Client: The target is ribosomal RNA large subunit methyltransferase H from a Bacteroidales bacterium: MKIRFVTVGKTVENYLVEACSEYEKRIKKYVQYEQIVLRDIKNAANLGFDQVKEQEAKMLEPYMAPSSYRIVLDEHGTEYTSVKFAEFVSKKMVSPGKDITFVIGGPYGLHPRILAMADCSLSLSKMTFSHQMVRLIFLEQLYRAFTIMRGEPYHHE

The starting minibinder is: SRLEELDRRIRELRRKLRERGFEVEVYFEPDPKYGNVMTLNAKKDGTRIPAPSFSNDPVELREDAIEVMEEVLEEDEEEERRRRRRHQ

How does it sit?

Consultant: Its third strand pairs with target Q35, V37 and R39, while its second helix offers glutamates to target K10, R39 and K42. All structures and outcomes here are computed predictions about the interface, not measurements.

Client: Is the first trial, E71K/E79M, an upgrade or a downgrade?

Consultant: A large predicted downgrade, with no reliable pose. Binder E71 bridges target R39 and K42, so lysine probably turns attraction into repulsion, though M79's share is unknown.

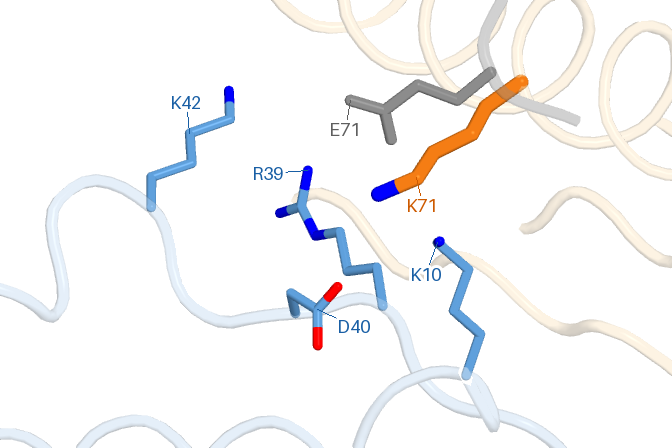
E71K near target R39 and K42, with the old side chain gray, the new orange and target residues blue. Here and below, any dashes link polar atoms that lie close in one sampled model; the text counts only contacts that most of the models share.

Client: What does P50I/P52Q do?

Consultant: Improvement, as predicted; this becomes the baseline. Binder I50 still packs against target L38 and adds a backbone hydrogen bond to V37, plausibly using the NH that proline lacks. Q52 gives up proline's packing on target L38 and M59. Neither mutation is isolated.

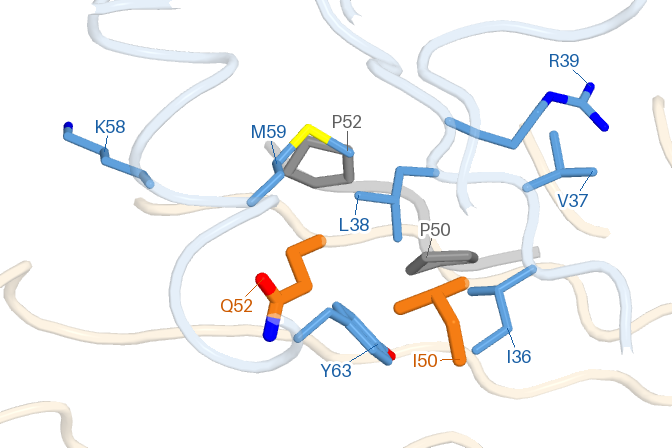
P50I/P52Q beside target V37, L38 and M59.

Client: Would R83E leave binding unaffected?

Consultant: Essentially, in the model. This helix position goes from no steady contact to a salt bridge with target K25, perhaps offset by binder R86 nearing that lysine.

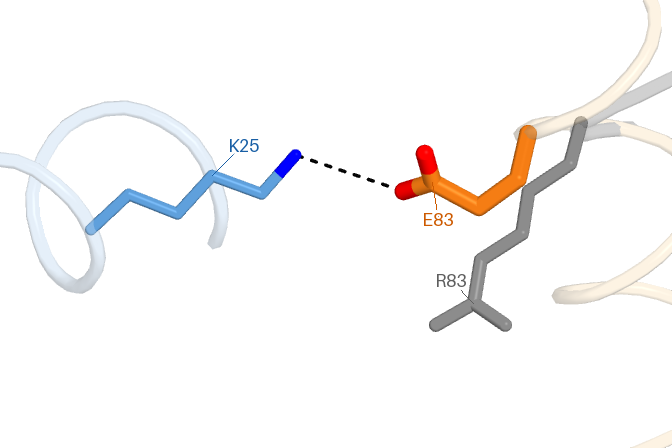
R83E with target K25.

Client: Gain, loss or no change from S53A?

Consultant: No predicted change. Packing at this strand position shifts from target I41 to K42, suggesting the hydroxyl is dispensable here.

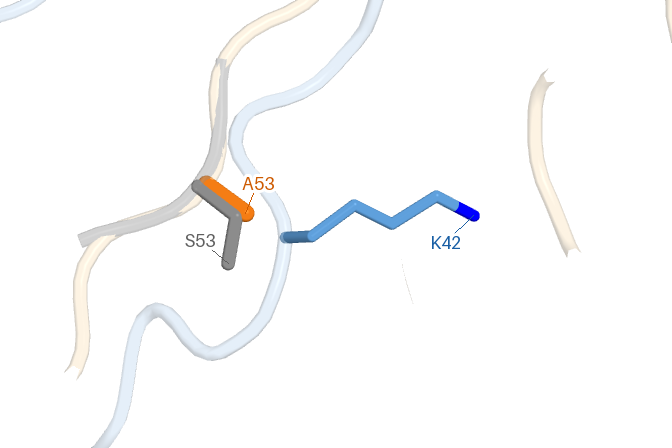
S53A near target K42, with the old binder overlaid on the new pose.

Client: How does A51L/R82A compare with the baseline?

Consultant: It is predicted to bind more weakly. Binder L51 packs on target R39, which alanine only grazes, but A82 loses the hydrogen bond to target N14, and the second helix loses packing on target I41. Those losses may outweigh the gain.

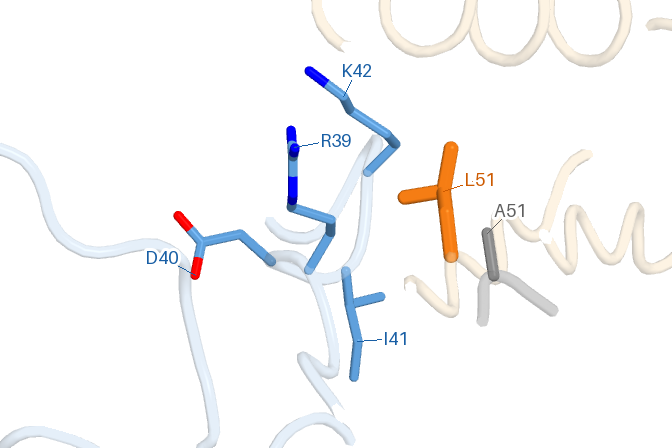
A51L beside target R39 and I41.

Client: Upgrade or downgrade for K33H/Y34W/V68K/E71W?

Consultant: A steep predicted downgrade, without a dependable pose. The mutations remove binder E71's bridge to target R39, replace V68's packing residue against target I41 with a positive one, and enlarge Y34 beside target K58. Any could contribute.

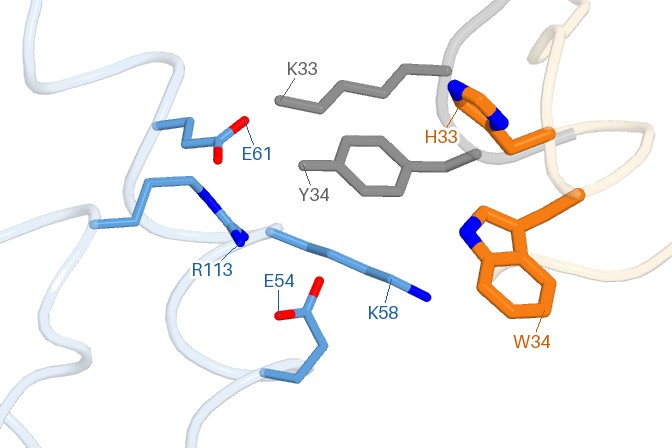
Y34W and K33H near target E54 and K58, with the variant overlaid on the earlier pose.

Client: A verdict on F54L?

Consultant: Improvement, by prediction, and a new baseline. Binder F54 rests on target K58, whereas leucine packs against I41 and Q55. Binder Y34 also reaches target L47, so the smaller side chain may let the sheet settle better.

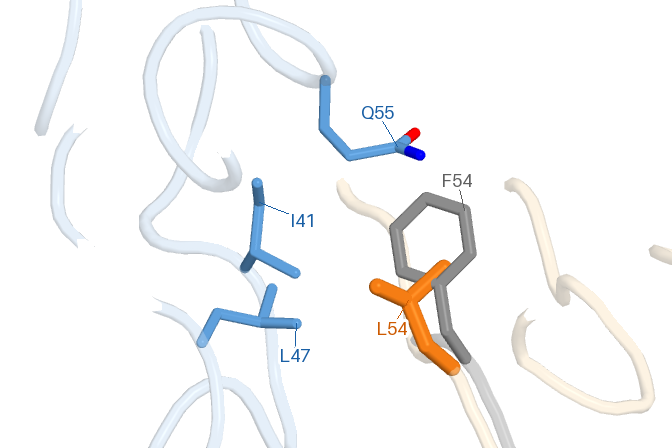
F54L with target I41, L47 and Q55, the old binder overlaid on the new pose.

Client: Would I50Y/Q52M/L54V/E75L leave binding unaffected?

Consultant: No, predicted binding drops sharply. Binder Y50 keeps the strand pairing, but M52 loses a backbone bond to target K42, V54 scarcely reaches target Q55, and L75 forfeits bridges to target K10 and R39. Lost reach and charge pairing may both matter.

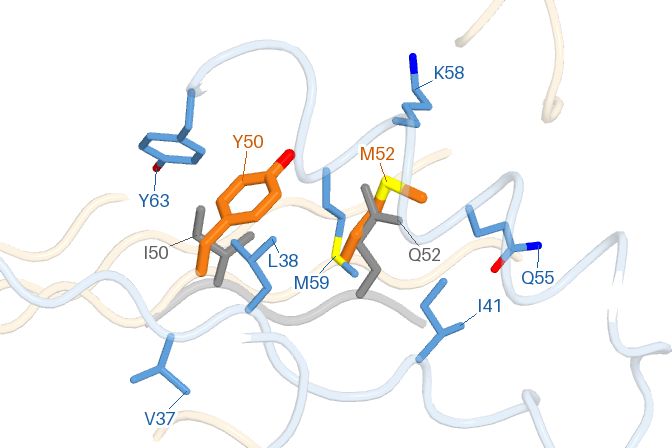
I50Y/Q52M near target L38, K58, M59 and Y63.

Client: Gain, loss or no change from K33E/I49V/D64A/V68L?

Consultant: No computed change. Binder V49 and L68 preserve packing on target R39 and K42, respectively, and position 33 stays peripheral. A64 loses aspartate's hydrogen bond to target N43, apparently at little cost.

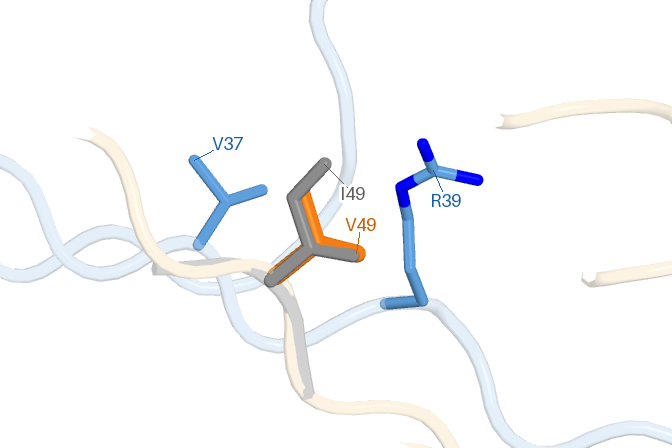
I49V beside target V37 and R39.

Client: How does R14K compare with the baseline?

Consultant: Predicted binding is about equal. Neither side chain, on the binder's first helix, steadily contacts the target.

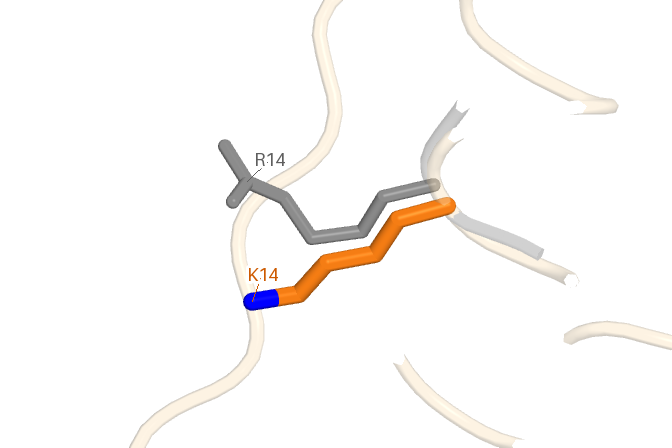
R14K, with no target residue close enough to draw.

Client: Is R83E an upgrade or a downgrade on this baseline?

Consultant: Neither; a sideways move in the prediction. Arginine makes no steady contact, and glutamate only brushes target K25.

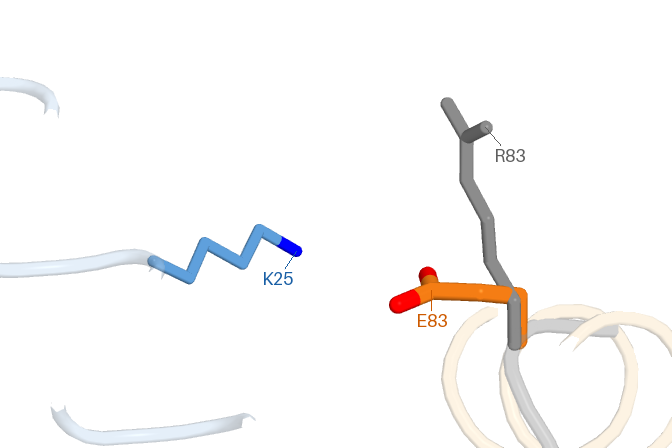
R83E near target K25.

Client: Sum up I50E/A51V/E67Q/R82H.

Consultant: Decline, predicted to be large. Binder E50 hydrogen-bonds to target Y63 but puts charge against nonpolar L38 and M59, which is probably costly. Although V51 adds packing on target K42, Q67 loses the bridge to it, H82 loses contact with target E18, and binder E71 releases target R39.

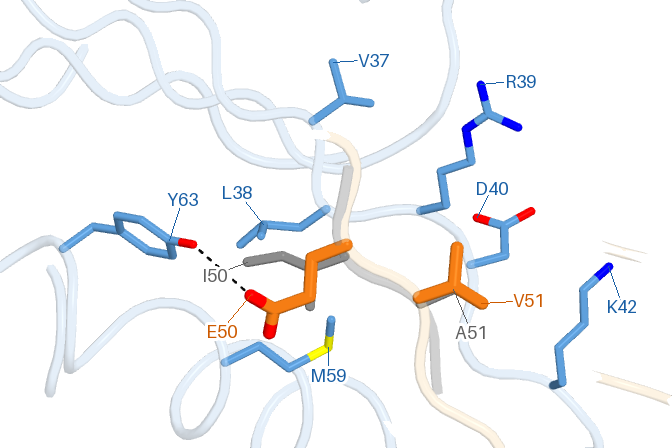
I50E/A51V among target L38, R39, K42, M59 and Y63.

Client: Would Y27E/I50L/D64A/R83E leave binding unaffected?

Consultant: No, predicted binding rises, and all four join the baseline. Binder L50 keeps the strand pairing and packs on target I36, L38 and Y63, where isoleucine meets M59 and Y63. Binder T39 now covers target M59, and Q52 gains packing on target I41. A64 still touches target K42, E83 grazes target K25, and E27 makes no steady contact. Leucine's fit is a plausible cause, though it is not isolated.

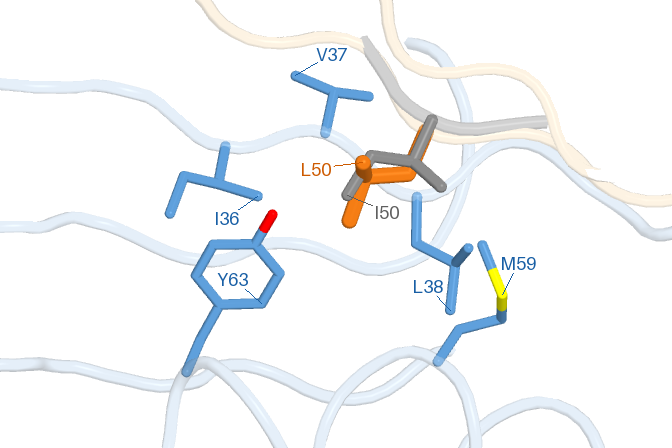
I50L among target I36, L38, M59 and Y63.

Client: Gain, loss or no change from L50Y/S53Q/V72E/E79Q?

Consultant: A large predicted loss. Binder Y50 trades target I36 for M59, binder T39 and Q52 lose their new packing, and Q53 drops serine's hydrogen bond to target N43. E72 gains a bridge to target R39, while position 79 has little contact either way. The ring at 50 may be too bulky, but other mutations accompany it.

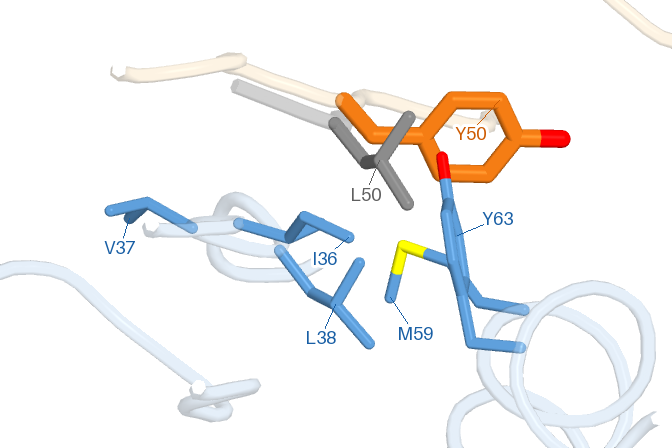
L50Y among target I36, L38, M59 and Y63.

Client: How does E60T/V72I compare with the baseline?

Consultant: It is expected to bind much the same. Before and after, these helix positions only skim target N43 and R39, respectively.

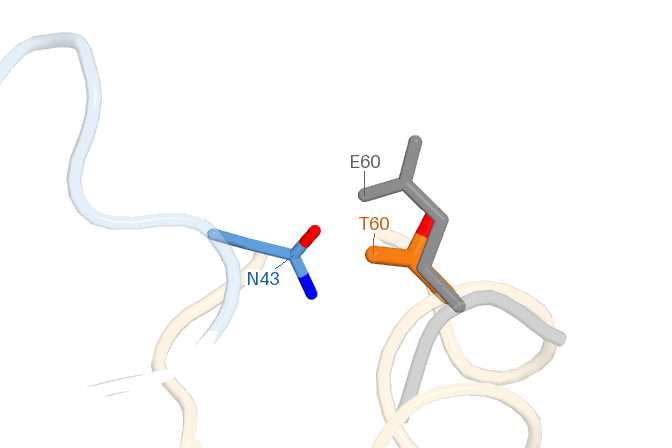
E60T near target N43.

Client: Which design comes out best?

Consultant: The one carrying Y27E/P50L/P52Q/F54L/D64A/R83E, with a confidently modelled interface and far better predicted binding than the start: SRLEELDRRIRELRRKLRERGFEVEVEFEPDPKYGNVMTLNAKKDGTRILAQSLSNDPVELREAAIEVMEEVLEEDEEEERRERRRHQ

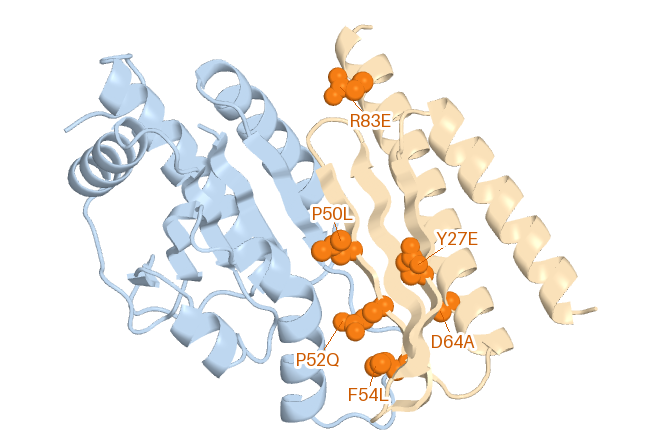
The final complex, target pale blue and binder pale orange, with side chains changed from the start as orange spheres.

Client: What does this target want from a binder?

Consultant: The predictions favor a strand whose backbone, at binder 46, 48, 50 and 52, pairs with target Q35, V37, R39 and K42. They favor leucine at 50 against target I36, L38 and Y63, glutamine at 52 beside target I41, Q55 and M59, and leucine over phenylalanine at 54, the one gain traced to a single mutation.

On the helix, they favor glutamates at binder 67, 71 and 75 facing target K10, R39 and K42, and arginine at 82 near target N14. Binder 14, 60, 64 and 83 look tolerant. Avoid tyrosine or glutamate at 50, and removing those helix charges: every such variant is predicted to bind worse, although each carries other mutations too.